Designing a nanobody against a C2orf76 homolog

The target is UPF0538 protein C2orf76 homolog isoform X1 from Elasmobranchii, the sharks and rays; the sequence used may be one domain of it. The site centers on a helix bearing charged, polar and aromatic side chains, flanked by strands and loops.

Target sequence: MSSEKITVTVRLVRSFEHRNFKPVVYHDVNVNQSVKEFLSFLQNDVSSKPGLPPPFRKHTYDTLKIIHQAHGAKTNDLVVSLDNDDQLILKETSTLKEAGVAHETEMAYFKKEDYETYKTNPVVIW

Starting nanobody: QVQLVESGGGSVQAGGSLRLSCAASGVTGGDFMLGWFRQAPGKQREFVAAIFTSSGTIYYADSVKGRFTITRDNAKNTMYLQMDSLKPEDTAVYYCNANKIGLGGRNEKYWGQGTQVTVSS

In silico complex, binder last:
Amino acid sequence: MSSEKITVTVRLVRSFEHRNFKPVVYHDVNVNQSVKEFLSFLQNDVSSKPGLPPPFRKHTYDTLKIIHQAHGAKTNDLVVSLDNDDQLILKETSTLKEAGVAHETEMAYFKKEDYETYKTNPVVIW
Amino acid sequence: QVQLVESGGGSVQAGGSLRLSCAASGVTGGDFMLGWFRQAPGKQREFVAAIFTSSGTIYYADSVKGRFTITRDNAKNTMYLQMDSLKPEDTAVYYCNANKIGLGGRNEKYWGQGTQVTVSS
């Protein structure tokens, strides 16, 4: 019997160029829910989450991308790999399981507009 | 179209229980996140619990996990929040909420008028 409940880490990315990110751990996540359901939950939870700094609560997030362990060796300076969007960005109509989300998966949660802008000119600002 | 009416609020001693109800009309035939939020005086509104109509997925805020239980009676279009082991920190106005889930992260949000819960030490 496969587990229906998993633990995941959601990395809130407020800025790619400034590396403003904060991880949040979610337990008891139903792997069989749709990505659109999970996105709806995250939007509601993050915007009102006690203990999360106001800039992270007020920022708008709309896209999830799986953070791949191997990409860290290739792109050491990046918050999220800029590669493999077709495979790693979660499709809203898929279940989490179908999208490749499993126990202990880490995903970046970000505003797609910011990501696409950053991809055009990936300069890190210190 | 979507109408939400809460009931069941009141005053109770710490350690006690209350059961909130939310009568929800117009939530059939779509994908909804039905839930509860609360707002204490001087604080922002915070997420409490939710249930998804399509998958049946349930979420709880960490602060209420193990003490609160959300359930739904599909036949009556009614959602419930059973609140056990209540603490003074649970004192707030509780709002029933529905989010009609769209693609592209778009949600149509609907709110009830709120019901007061007061927990005395």

Every structure and outcome here is a computed view of the interface, not a laboratory measurement. Residues are numbered sequentially along each chain, without an antibody numbering scheme. Mutations are always in the binder, and each design is compared with its parent, the best design so far.

At the start, the binder's three variable loops (CDR1, CDR2 and CDR3) meet the target helix from Lys36 to Asn44. CDR2 also reaches target Asn30 and Gln33, CDR3 reaches target Glu92, and the framework adds further contacts.

1. Q: In CDR3, Gly104 makes a backbone hydrogen bond to target Glu92, and Gly105 grazes target Gln43 and Glu92. Is Gly104→Thr + Gly105→Ser something I'd regret ordering? A: Probably; predicted binding gets far worse. Thr104 loses the hydrogen bond, and Ser105 finds no lasting contact. The loop may need glycine's flexibility, though the two mutations cannot be judged separately. The starting design remains the parent.

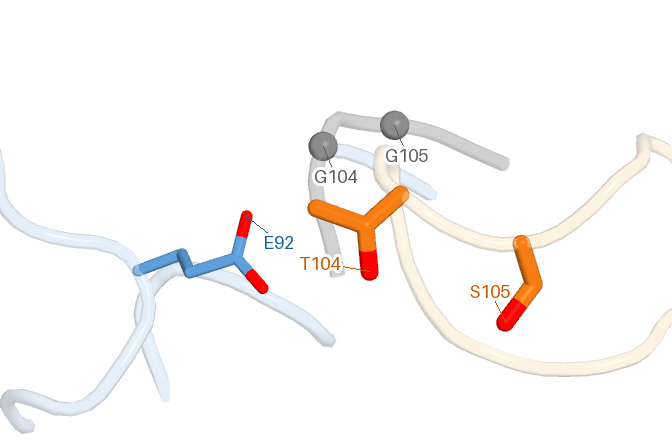
Gly104→Thr + Gly105→Ser near target Glu92, with old side chains gray, new ones orange and target residues blue. These views use one predicted model apiece and draw its polar contacts as dashes; some don't hold up in repeat predictions, and the text doesn't count them.

2. Q: Ile101 in CDR3 rests against target Lys36, Glu37 and Ser40, while Gly105 skims target Gln43 and Glu92. Does Ile101→Leu + Gly105→Glu compromise recognition of the target? A: Yes, severely, according to the prediction. Leu101 loses target Ser40, Glu105 approaches the similarly charged target Asp62, and binder Asn107 loses its hydrogen bond to target Gln43. Leucine's different branching or charge repulsion in this pose could contribute. Neither mutation is kept.

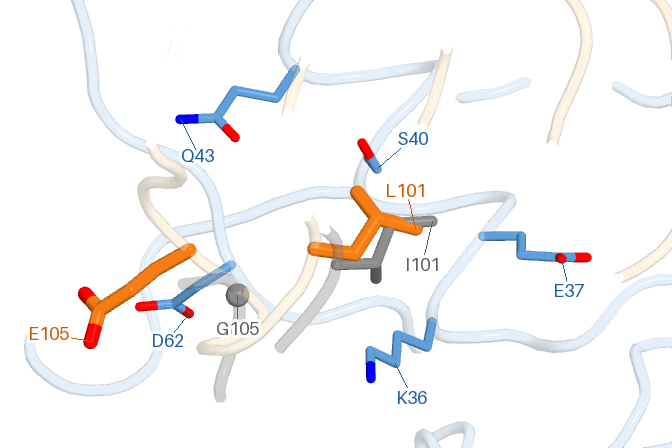
Ile101→Leu + Gly105→Glu with target Lys36, Glu37, Ser40, Gln43 and Asp62.

3. Q: Leu103 in CDR3 lightly touches target Lys36, Glu92 and Thr93. Does the Leu103→Lys variant bind less well than the parent? A: No, it is predicted to bind better. Lys103 only brushes target Glu92, and some CDR2 packing is lost, so direct contacts do not explain the gain. A positive charge near that glutamate may help at longer range. This design becomes the parent.

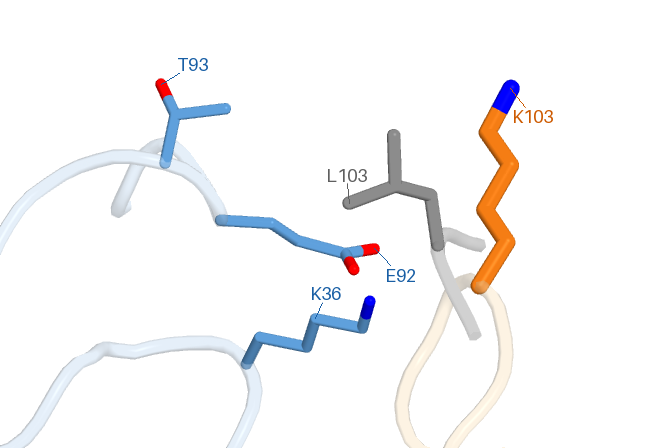
Leu103→Lys with target Lys36, Glu92 and Thr93.

4. Q: Ser55 in CDR2 hydrogen-bonds to target Glu37 through both backbone and side chain. Suppose Ser55→Gly were introduced. What would happen to binding? A: It is expected to weaken. Gly55 holds no steady contact, and binder Thr57 loses its hydrogen bond to target Asn30, although binder Met33 and Asn107 gain contacts. The serine hydroxyl probably helps hold CDR2 against the glutamate. Ser55 stays.

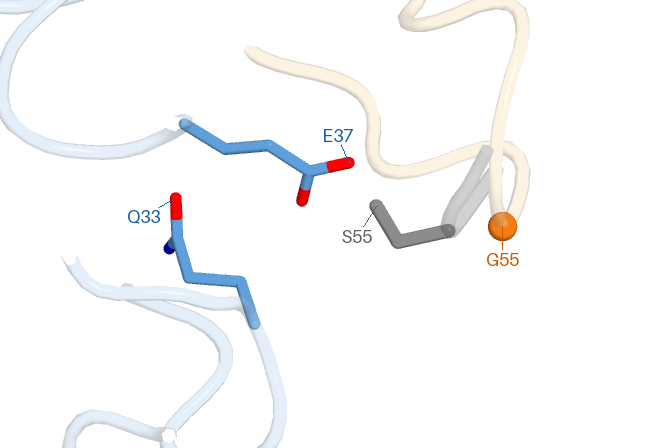
Ser55→Gly with target Gln33 and Glu37.

5. Q: Binder Lys103 has only a glancing contact with target Glu92. Suppose Lys103→Thr were present. Would this be a poorer binder? A: Yes, it is modelled as a poorer one. Thr103 makes faint contact with target Lys36 and Glu92. With so little change in direct contact, losing the loop's positive charge is a plausible cause. The parent keeps Lys103.

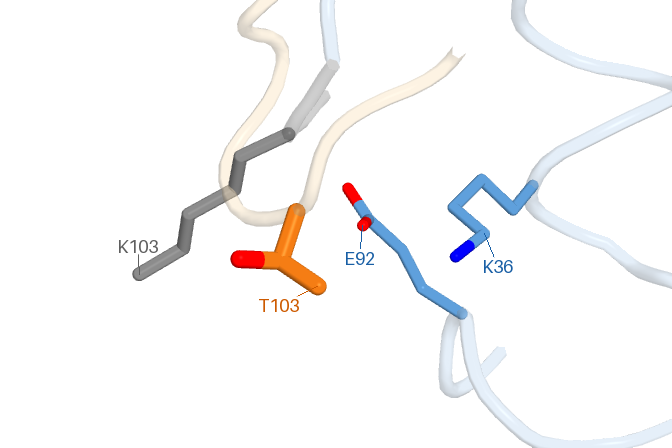
Lys103→Thr with target Lys36 and Glu92.

6. Q: Phe52 in CDR2 lies against target Glu37 and Phe41, and binder Lys103 grazes target Glu92. Would I regret ordering Phe52→Tyr + Lys103→Glu? A: Probably; computed binding is far worse. The binder cannot be placed reliably, so there are no new contacts to read. The added hydroxyl may fit poorly against the helix, or Glu103 may repel target Glu92, but neither effect is isolated. Both mutations are dropped.

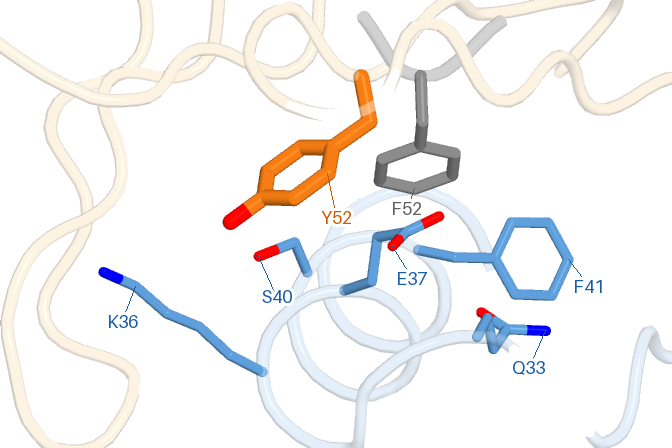
Phe52→Tyr with target Gln33, Lys36, Glu37, Ser40 and Phe41.

7. Q: In CDR3, Gly102 skims target Lys36 and Glu92, and Asn107 hydrogen-bonds to target Ser40 and Gln43. Does Gly102→Lys + Asn107→Asp compromise recognition? A: No, predicted recognition improves. Lys102 has the same faint contacts as the glycine, and Asp107 keeps only the bond to target Ser40, which leaves the gain unexplained. The new charges may complement target Glu92 and Lys36, though neither mutation can be credited alone. Both enter the new parent.

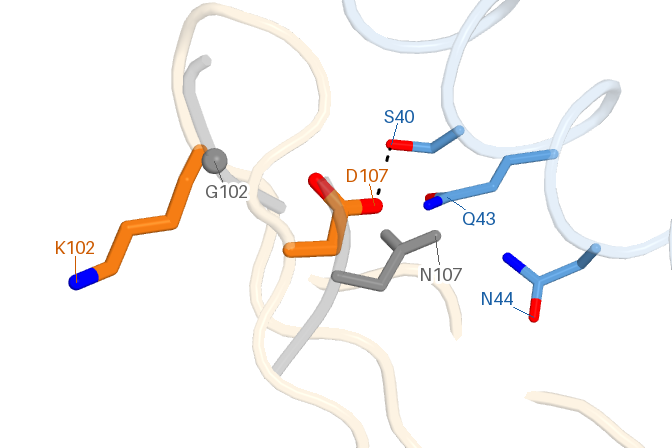
Gly102→Lys + Asn107→Asp with target Ser40, Gln43 and Asn44.

8. Q: Tyr59 in CDR2 nestles against target Val29, Gln33 and Phe41 and hydrogen-bonds to that glutamine. Does the Tyr59→Leu variant bind less well than the parent? A: Yes, far less well in the prediction. No dependable binding arrangement emerges. Leucine lacks both the broad ring and the hydroxyl, so it probably cannot serve this partly hydrophobic, partly polar patch. Tyr59 stays.

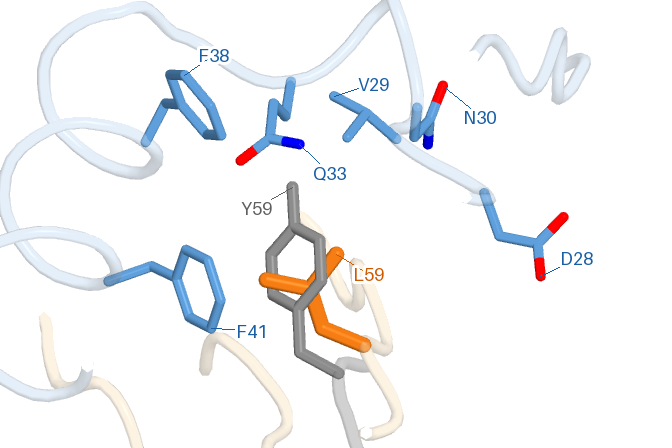
Tyr59→Leu with target Asp28, Val29, Asn30, Gln33, Phe38 and Phe41.

9. Q: Ser54 in CDR2 just reaches target Glu37. Suppose Ser54→Asn were introduced. What would happen to binding? A: Little change is predicted. Asn54 makes the same marginal contact. Elsewhere, binder Gly105 gains a backbone hydrogen bond to target Gln43, while binder Asn99 loses its bond to target Asn44. This peripheral position seems to accept either small, neutral polar residue. The parent is unchanged.

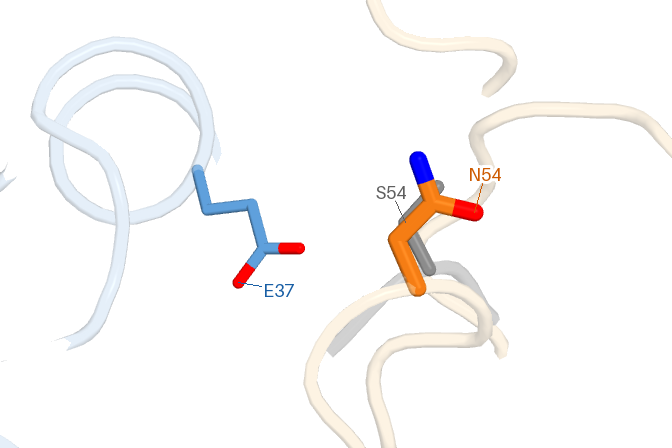
Ser54→Asn beside target Glu37.

10. Q: Thr57 in CDR2 hydrogen-bonds to target Asn30 and leans on target Gln33, while binder Lys103 brushes target Glu92. Suppose Thr57→Ser + Lys103→Leu were present. Would this be a poorer binder? A: No, it is modelled as about as good as before. Ser57 keeps the hydrogen bond but loses the packing, and Leu103 settles against target Lys36, Glu92 and Thr93. The effects may offset each other, or binder Lys102 may now supply the useful positive charge. The parent stands.

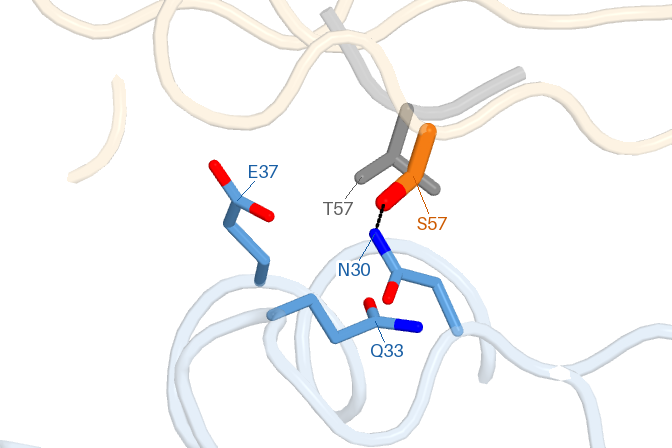
Thr57→Ser with target Asn30, Gln33 and Glu37.

11. Q: Asp31 in CDR1 forms a salt bridge with target Lys36 but also sits near the negative target Glu37. Is Asp31→Arg an order I'd regret? A: Probably; predicted binding falls sharply. Arg31 hydrogen-bonds to target Ser34, but the salt bridge is gone, and binder Ile101 loses its packing against target Ser40. Reversing the charge likely removes an attraction that the new bond cannot replace. Asp31 stays.

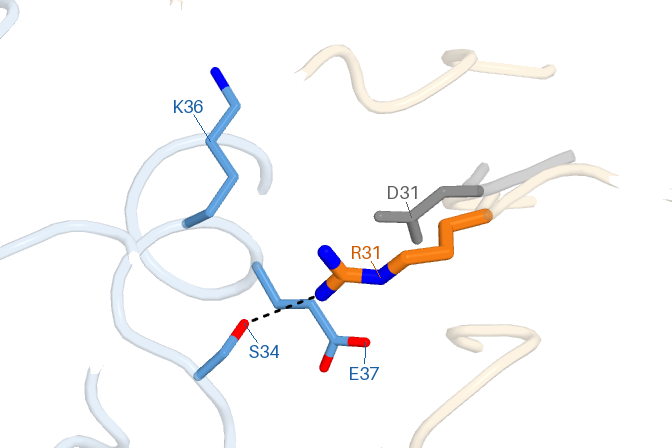
Asp31→Arg with target Ser34, Lys36 and Glu37.

12. Q: Asn99 in CDR3 hydrogen-bonds to target Asn44. Does Asn99→Asp compromise recognition? A: No, computed recognition is essentially unaffected. Asp99 retains the bond, although binder Met33 loses its packing against target Phe41. Asparagine and aspartate are similar in size and both accept hydrogen bonds, which may be all this position requires. The parent keeps Asn99.

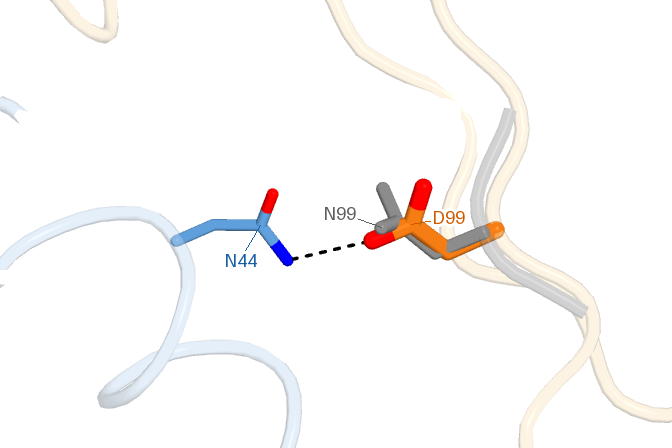
Asn99→Asp beside target Asn44.

13. Q: Met33 in CDR1 sits against target Phe41 and Asn44. Does the Met33→Arg variant bind less well than the parent? A: Yes, it is predicted to bind far less well. The complex is too uncertain to show new contacts. Arginine is larger and charged, and is probably costly to bury beside the target's aromatic ring. Met33 stays.

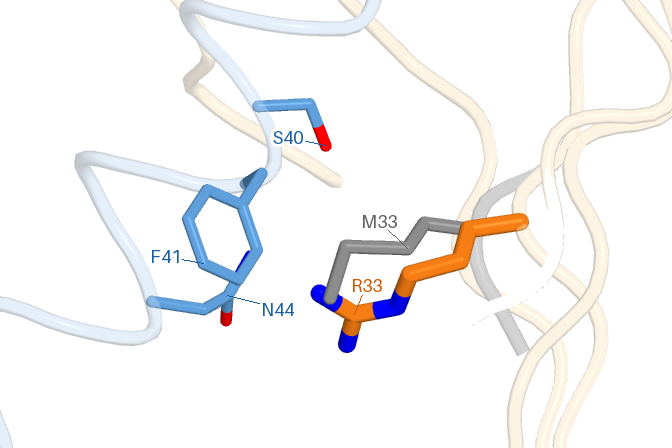
Met33→Arg with target Ser40, Phe41 and Asn44.

14. Q: Binder Ser55 still holds target Glu37 through backbone and side-chain hydrogen bonds. Suppose Ser55→Pro were introduced. What would happen to binding? A: It is expected to weaken greatly. The binder has no trustworthy placement on the target. Proline has neither a hydroxyl nor a backbone NH to offer the glutamate, and its ring may also distort CDR2. The mutation is dropped.

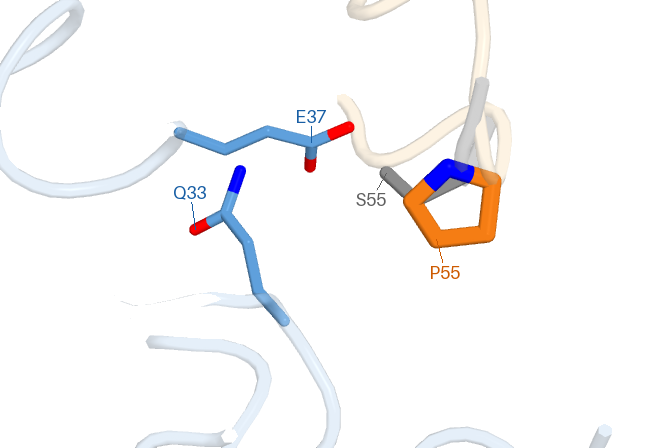
Ser55→Pro with target Gln33 and Glu37, the variant laid onto the parent's pose.

15. Q: Binder Ser54 makes only light contact with target Glu37. Suppose Ser54→Arg were present. Would this be a poorer binder? A: Yes, a much poorer one by prediction. Arg54 merely grazes target Ser34 and Glu37 and forms no salt bridge. These contacts do not explain the drop, though the added bulk or charge may unsettle CDR2. Ser54 stays.

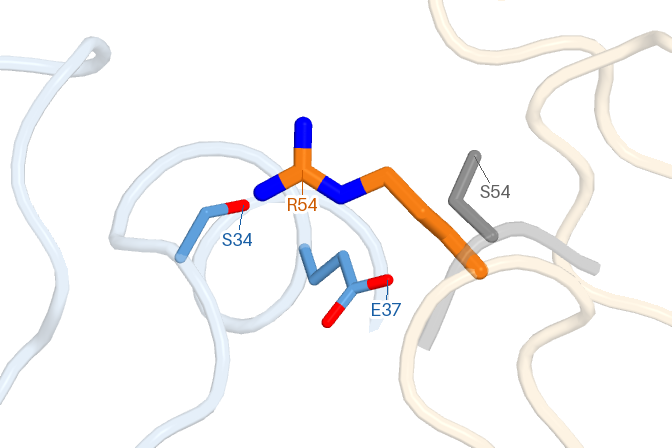
Ser54→Arg with target Ser34 and Glu37.

16. Q: Asn97, at the base of CDR3, only just meets target Asn44. Would I regret ordering Asn97→Tyr? A: Not really; predicted binding is about the same. Tyr97 both rests against target Asn44 and hydrogen-bonds to it. There appears to be room for a ring, but additional contact need not bring a net benefit. The parent keeps Asn97.

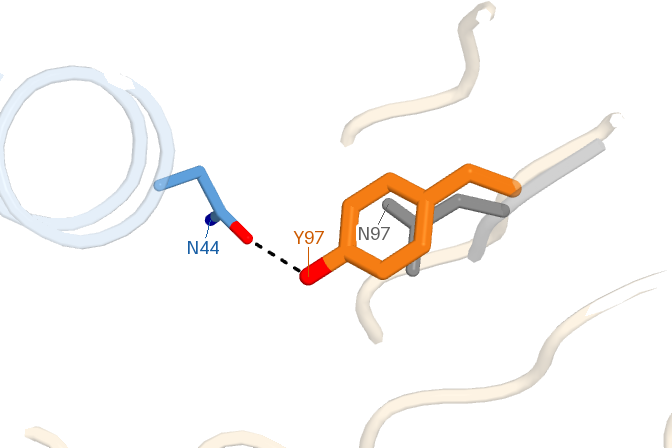
Asn97→Tyr beside target Asn44.

17. Q: Binder Ser54 brushes target Glu37, and binder Gly105 skims target Gln43 and Glu92. Does Ser54→Asn + Gly105→Glu compromise recognition? A: No, modelled recognition is about the same. Asn54 remains peripheral, Glu105 makes a backbone hydrogen bond to target Lys36, and binder Asp107 gains a salt bridge to that lysine. Since Ser54→Asn alone is neutral, Glu105 appears tolerated here. That casts suspicion on Ile101→Leu in design 2, although the parents differ. Neither mutation is carried forward.

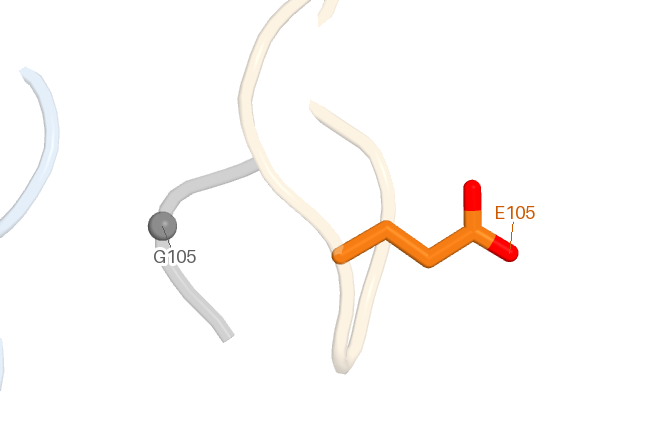
Gly105→Glu, with the parent laid onto the new pose and no target residue close enough to be drawn.

The best design overall is design 7, which carries Gly102→Lys + Leu103→Lys + Asn107→Asp. It is predicted to bind better than the starting nanobody, and its interface is modelled with confidence.

Final sequence: QVQLVESGGGSVQAGGSLRLSCAASGVTGGDFMLGWFRQAPGKQREFVAAIFTSSGTIYYADSVKGRFTITRDNAKNTMYLQMDSLKPEDTAVYYCNANKIKKGGRDEKYWGQGTQVTVSS

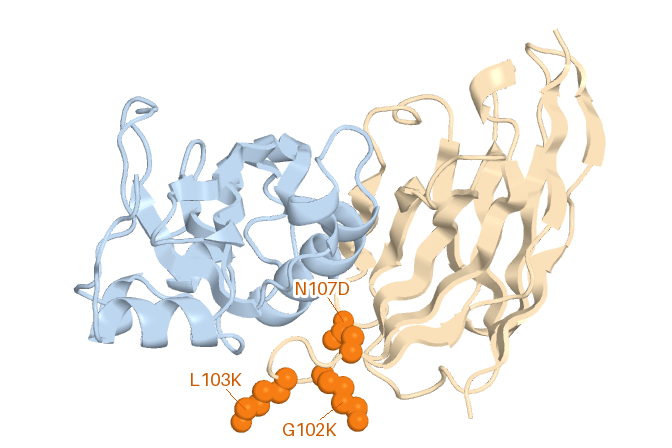
The whole final complex, with the target pale blue, the binder pale orange and the side chains that differ from the start as orange spheres.

What does this target want from a binder? Around target Phe41, the predictions favor hydrophobic and aromatic side chains: binder Met33, Phe52 and Tyr59, with the tyrosine also bonding to target Gln33. Along the same helix, they favor an acidic residue at binder position 31 for target Lys36, and a serine at 55 to donate hydrogen bonds to target Glu37. Binder Ile101 and Gly104 are sensible to keep, though they, like Phe52, are changed only alongside other mutations. Contacts from binder Lys109 and framework Phe37, Gln44, Glu46, Phe47 and Lys65 remain untested.

The predicted gains come from charged residues in CDR3: lysine at 103 near target Glu92, then lysine at 102 together with aspartate at 107. Binder Asn54, Tyr97 and Asp99 are tolerated without clear benefit, as are Ser57 and Glu105 in particular combinations.

The predictions disfavor arginine at binder positions 31, 33 and 54, glycine or proline at 55, and leucine at 59. Overall, they favor preserving the close fit of CDR1 and CDR2 against the helix while keeping a positive charge in CDR3 near target Glu92.